The surface that this binder covered on its target, a ThiS family protein from Pseudomonas, was a patch of strands and loops, with nonpolar side chains running toward the C-terminal tail and charged residues in the neighbouring loops. The binder was a helical miniprotein of 71 residues. All structures and outcomes here were computed, and none was checked by experiment.

The target sequence was: MPQIIIASQFADLTNGRKTWALPCANALQLMEGLRVDEPLLYSAIVEGDYRLKPFISLVIDDIPYADEEQWSEIPLNAHSTALIISAVAGG

The starting design was: SEEEAAERYYRALQELVREGHVTPRIARRLKRHSLRQARKYAERGDDPENRFFALMNLIAAVSLERFLESQ

Predicted starting complex, target first:
Amino acid sequence: MPQIIIASQFADLTNGRKTWALPCANALQLMEGLRVDEPLLYSAIVEGDYRLKPFISLVIDDIPYADEEQWSEIPLNAHSTALIISAVAGG
Amino acid sequence: SEEEAAERYYRALQELVREGHVTPRIARRLKRHSLRQARKYAERGDDPENRFFALMNLIAAVSLERFLESQ
Repeated sequence: MPQIIIASQFADLTNGRKTWALPCANALQLMEGLRVDEPLLYSAIVEGDYRLKPFISLVIDDIPYADEEQWSEIPLNAHSTALIISAVAGG
Repeated sequence: SEEEAAERYYRALQELVREGHVTPRIARRLKRHSLRQARKYAERGDDPENRFFALMNLIAAVSLERFLESQ
């Protein structure tokens, strides 16, 4: 199951969780799962229709993504990781 | 200040490195990505919002370079 990893700056938004598993097959499902499971984190990193805020980077399997992507076209598998980091503290 | 923001980002980065989530390979890719994002926002306009977004991405790139130089 894909692993979600967040920088400690976000830990208060997830009740202290910095890593957890989230079932998803692509980045769109990842975003949808975050919206449902971690709505405070989601609101801090996403705006509008699945657009990452300008200072947020989402690193999936060592590849960074930003802004708007064709999220459904970015695959995740059982060994995948998704790292969320911000250039701005306090998000 | 810019220095405080850079230090906060660098600390967060160091924690992720200690935890095994960020490697030099990821840091190099993220630095290049941050520089591309900074240029993108700087080219979008001179308004305070675009300057802020460009600056934040430059801060990330500087912090990542600092980490890479320490390897």

The binder's first helix lay against the target's N-terminal region and its stretch from Leu83 to Ala89. The second followed the target loop from Asp62 to Asp67, and the third met the target's Pro54, Phe55 and Val88. In each round, a script edited the best design so far, which I'll call the template, and the variant was compared with it.

Round one combined Y9R and L30I. What this pair did to predicted binding was reduce it sharply. The binder's Tyr9 had rested on the target's Ile85, Ser86 and Ala87, whereas arginine lay against Val88. At binder position 30, isoleucine traded the target's Pro64 for Val59 and Ile85, and the binder's Tyr41 also lost its hydrogen bond to target Asp67. Taking a ring off a largely nonpolar patch may have been costly, but either edit could have contributed.

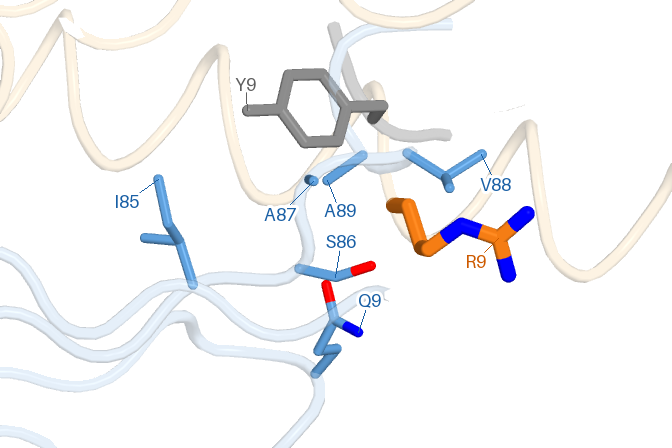
Y9R near target residues Ile85 to Ala89, with the old side chain in gray, the new one in orange and the target's residues in blue. These views use one predicted model apiece and draw its polar contacts as dashes; only those that persist from model to model count as bonds in the text.

Round two brought Y9V and R25K, and for this variant the predicted affinity declined. Valine only grazed the target's tail, and lysine gave up the salt bridge that the binder's Arg25 had made with target Asp62. Both replacements were shorter, so lost reach was a plausible cause at either site.

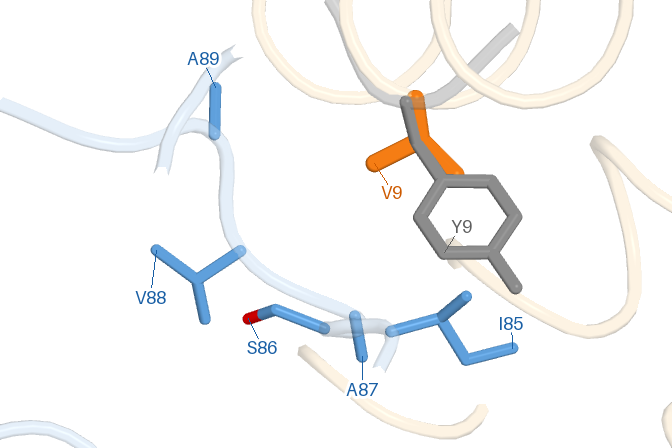
Y9V beside the target's Ile85, Ser86, Ala87, Val88 and Ala89.

Round three tried Q37R with F53Y, and binding held steady in the model. The binder's Gln37 had touched target Ala66 and hydrogen-bonded to Asp67. Arginine made a salt bridge with that aspartate and added hydrogen bonds to the target's Ser57 and nearby backbone. At binder position 53, tyrosine kept the target's Pro54 but lost Phe55. The extra polar contacts brought no net benefit, and the template stayed.

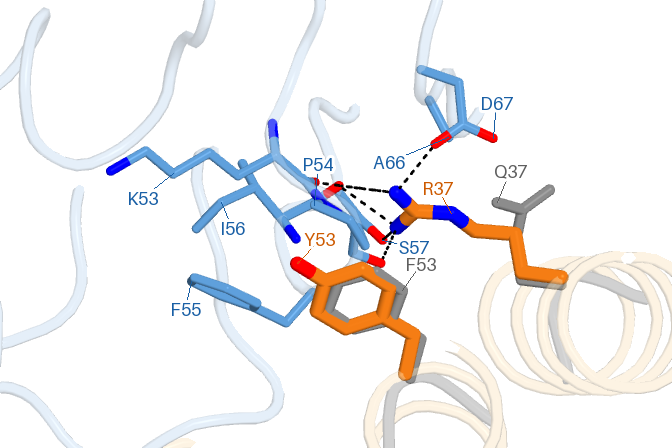
Q37R and F53Y with the target's Lys53 to Ser57, Ala66 and Asp67.

Round four paired H21I with L30Y, and owing to these edits the modelled complex weakened greatly. The binder's His21 had touched target Ile5, and its Leu30 had touched target Pro64. The variant could not be placed reliably on the target, so there were no new contacts to interpret. Crowding by the larger tyrosine was only a guess.

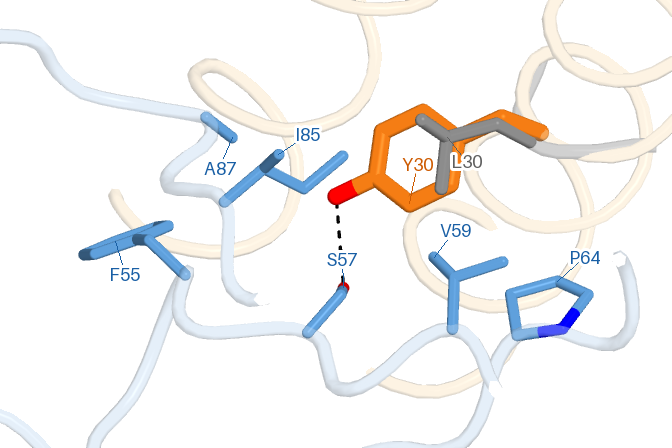
L30Y among target residues including Ser57, Val59, Pro64 and Ile85.

Round five made the single edit H33W. Its predicted effect on binding, relative to the template, was a large reduction. The binder's His33 had fitted against the target's Pro64, Tyr65 and Ala66, and tryptophan lost the Tyr65 contact. Perhaps the double ring suited this loop poorly, although that modest change hardly explained so large a drop.

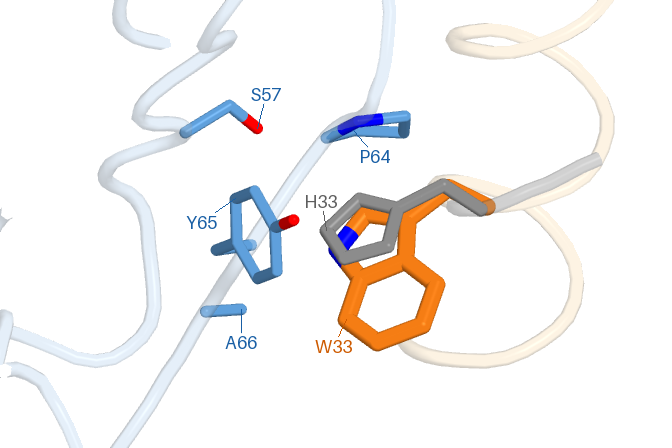
H33W with the target's Ser57, Pro64, Tyr65 and Ala66.

For R11D, in round six, the computed affinity was about the same. Neither arginine nor aspartate at this site on the binder's first helix made lasting contact with the target, which probably explained why even a charge reversal was tolerated.

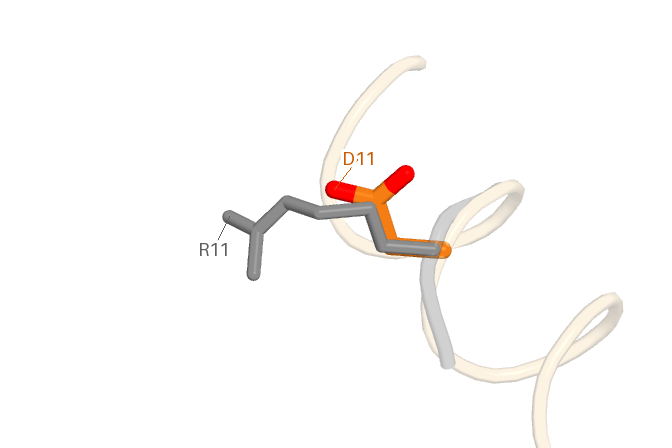
R11D, with no target residue near enough to be drawn.

Round seven tried V62A, and modelled binding stayed level. The binder's Val62, on the third helix, had no consistent partner on the target, and neither did alanine. The starting design remained the template.

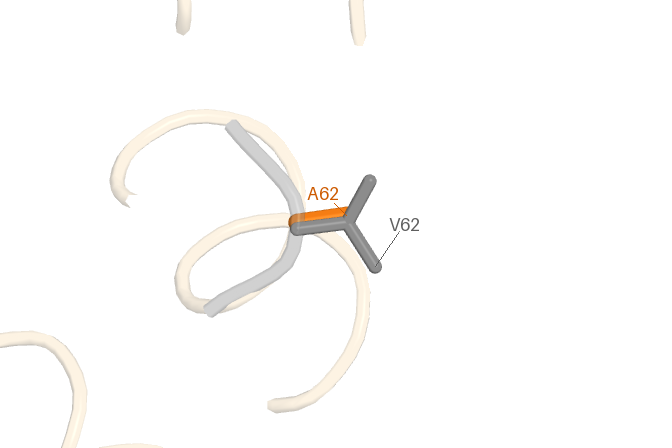
V62A, with no target residue within drawing range.

Round eight combined R8M and A60V, and with these edits the predicted complex strengthened. The binder's Arg8 had touched target Ala89, while methionine covered both Val88 and Ala89, plausibly a better match for that nonpolar tail. Binder position 60 had only brushed target Ala87, and as valine it brushed Ser57 too. Elsewhere, the binder's Tyr9 gained packing and a hydrogen bond with target Ser57, and its Glu15 reached target Ala7, though the third helix lost contacts with the target's Phe55 and Val88. Neither edit could take the credit alone, and both entered the template.

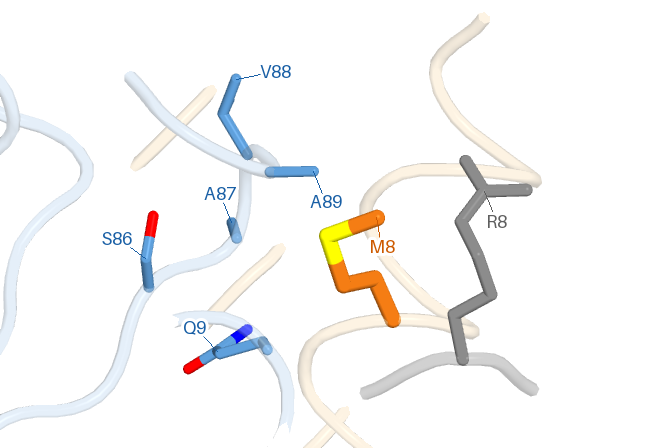
R8M beside the target's Gln9 and Ser86 to Ala89.

Round nine introduced Y9F. What it did to expected binding was reduce it. Without the hydroxyl, the binder's ring lost its hydrogen bond to target Ser57 and its packing on Ser57 and Ile85, keeping Ser86 and Ala87. The binder's Met8 also slipped off target Val88. In this particular template, the hydroxyl may have helped to seat the first helix.

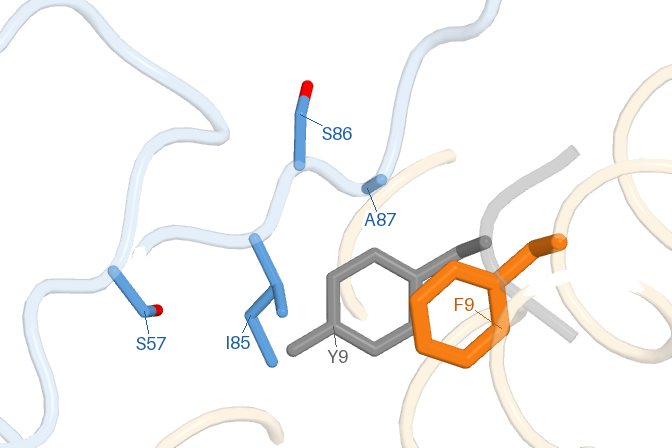
Y9F with the target's Ser57, Ile85, Ser86 and Ala87.

For F53R, in round ten, the predicted affinity improved. The binder's Phe53 had touched only target Pro54. Arginine kept that contact, formed salt bridges with the target's Glu47 and Asp67, and hydrogen-bonded to the backbone of its Leu52. The binder's Glu49 also paired with target Arg51. Like charges came close as well, binder Arg53 to target Arg51 and binder Glu49 to target Glu47, but the attractions apparently outweighed them. F53R joined the template.

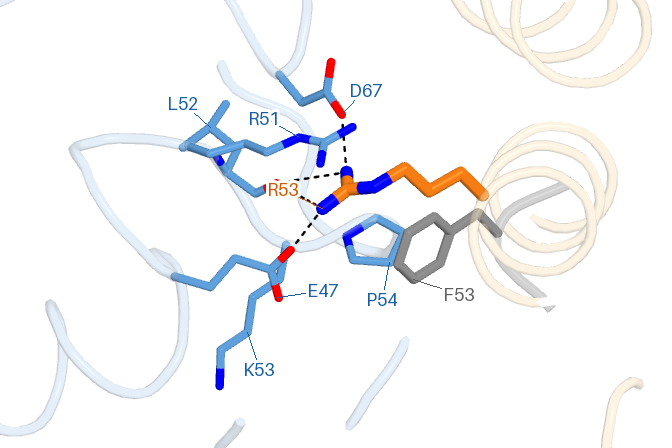
F53R among the target's Glu47, Arg51 to Pro54, and Asp67.

Round eleven tried R53Y, and binding dropped, according to the model. Tyrosine retained only the contact with target Pro54, giving up arginine's salt bridges and backbone hydrogen bond. A new bridge from binder Arg44 to target Glu68 evidently did not compensate. Both aromatic residues had now ranked below arginine, suggesting that this site rewarded a long, positive side chain.

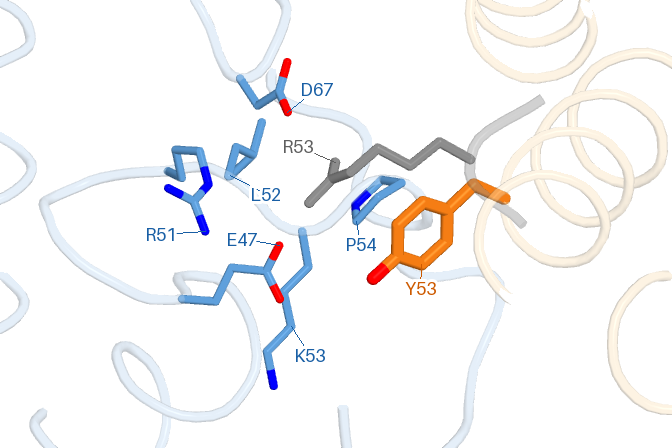
R53Y with target residues including Glu47, Arg51, Pro54 and Asp67.

Round twelve paired Y9R with R29K, and as a result the computed complex weakened severely. The binder's Arg9 hydrogen-bonded to the target's Ser57 and Phe55 backbone and still touched Ile85 and Ala87, but it lost tyrosine's packing on Ser57 and Ser86. At binder position 29, lysine stayed on target Pro64 but lacked arginine's hydrogen bond to the Asp62 backbone. Both variants carrying Y9R had fared very poorly, which cast suspicion on that edit without isolating it.

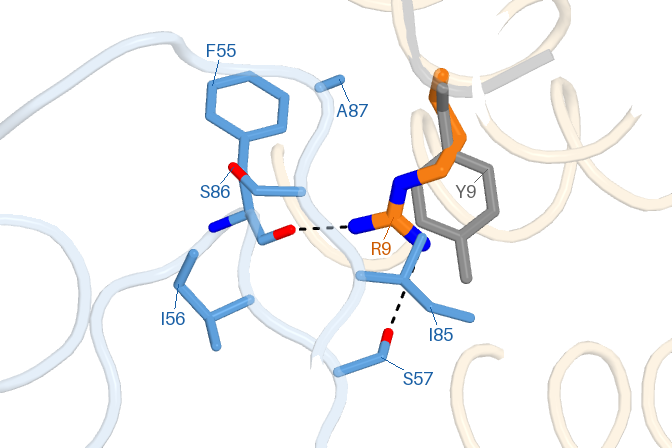
Y9R with the target's Phe55 to Ser57 and Ile85 to Ala87.

Round thirteen made the edit F52V. What it did to predicted binding was essentially nothing. Valine touched target Pro54 just as the binder's Phe52 had in this template, so a smaller nonpolar group seemed sufficient. The edit was not carried forward.

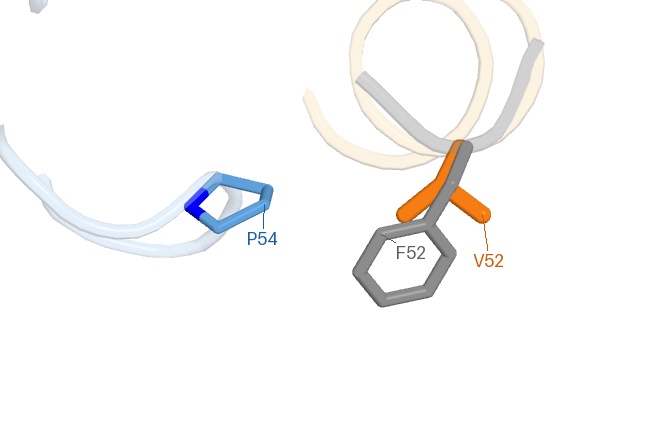
F52V next to the target's Pro54.

For A5E, in round fourteen, the modelled affinity held steady. Glutamate rested against target Ala87 as the binder's Ala5 had, and its charge found no partner. A salt bridge appeared between binder Arg25 and target Asp62 without evident benefit, and the template kept its alanine.

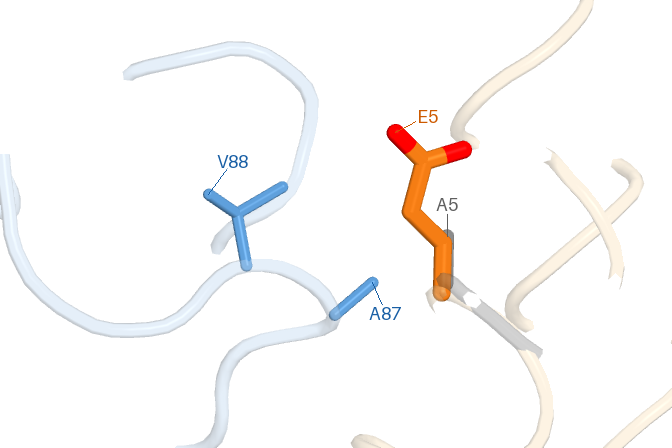
A5E beside the target's Ala87 and Val88.

Round fifteen tried M8L, and predicted binding was about unchanged. Leucine covered the target's Ala87, Val88 and Ala89, as methionine had, and also reached its Gln9. The tail seemed to accept either nonpolar side chain, and methionine stayed.

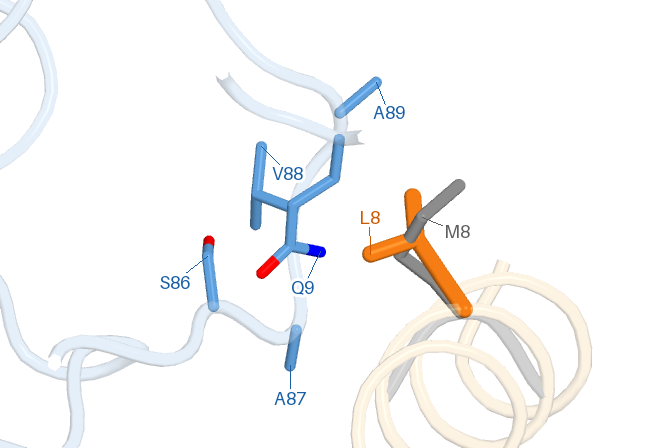
M8L with the target's Gln9 and Ser86 to Ala89.

Round sixteen returned to Y9F, now in the template carrying F53R, and the modelled complex held together about as before. The hydrogen bond to target Ser57 disappeared again, but this time the ring stayed against the target's Ser57, Ile85 and Ala87, losing Ser86. Set beside round nine, this suggested that the seating of the ring mattered more than the hydrogen bond itself. The template kept its tyrosine.

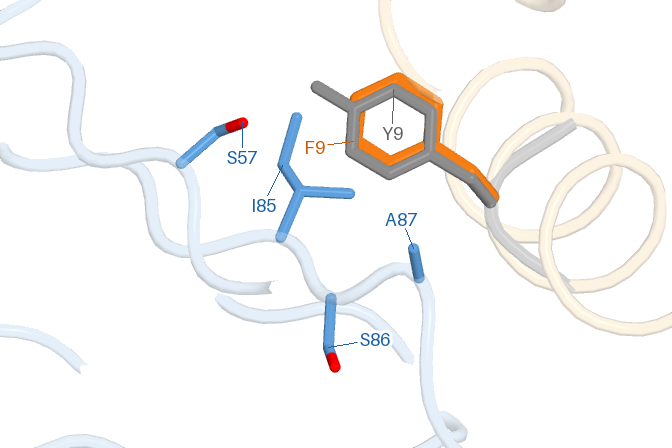
Y9F beside the target's Ser57 and Ile85 to Ala87.

The best design overall was therefore the one from round ten, carrying R8M, F53R and A60V. It was predicted to bind far better than the start, and its interface was modelled with confidence.

Its sequence was: SEEEAAEMYYRALQELVREGHVTPRIARRLKRHSLRQARKYAERGDDPENRFRALMNLIVAVSLERFLESQ

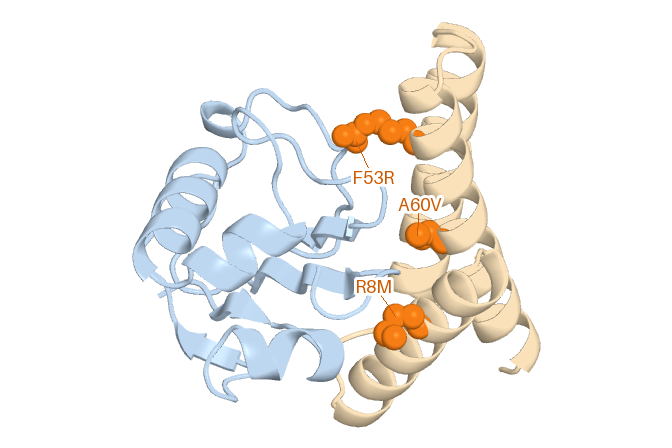
The whole final complex, with the target in pale blue, the binder in pale orange, and the side chains changed by R8M, F53R and A60V as orange spheres.

So what did this target want from a binder? On the first helix, the predictions favored an aromatic ring at position 9, seated against the target's Ser57, Ile85 and Ala87, with tyrosine the more dependable choice. Beside it, methionine or leucine at position 8 suited the nonpolar tail, although methionine's gain was only seen together with A60V. On the third helix, they favored arginine at position 53, able to lie on the target's Pro54 while reaching its Glu47 and Asp67. Along the second helix, the best design kept Arg29, Leu30 and the compact His33 around target Pro64.

The predictions argued against tryptophan at binder position 33 and against phenylalanine or tyrosine in place of Arg53. With less certainty, because the edits came in pairs, they disfavored arginine or valine at position 9 and the replacements tried at 21, 25, 29 and 30. The edits at 5, 11, 52 and 62 made little difference, and additional hydrogen bonds alone were no guarantee of better predicted binding.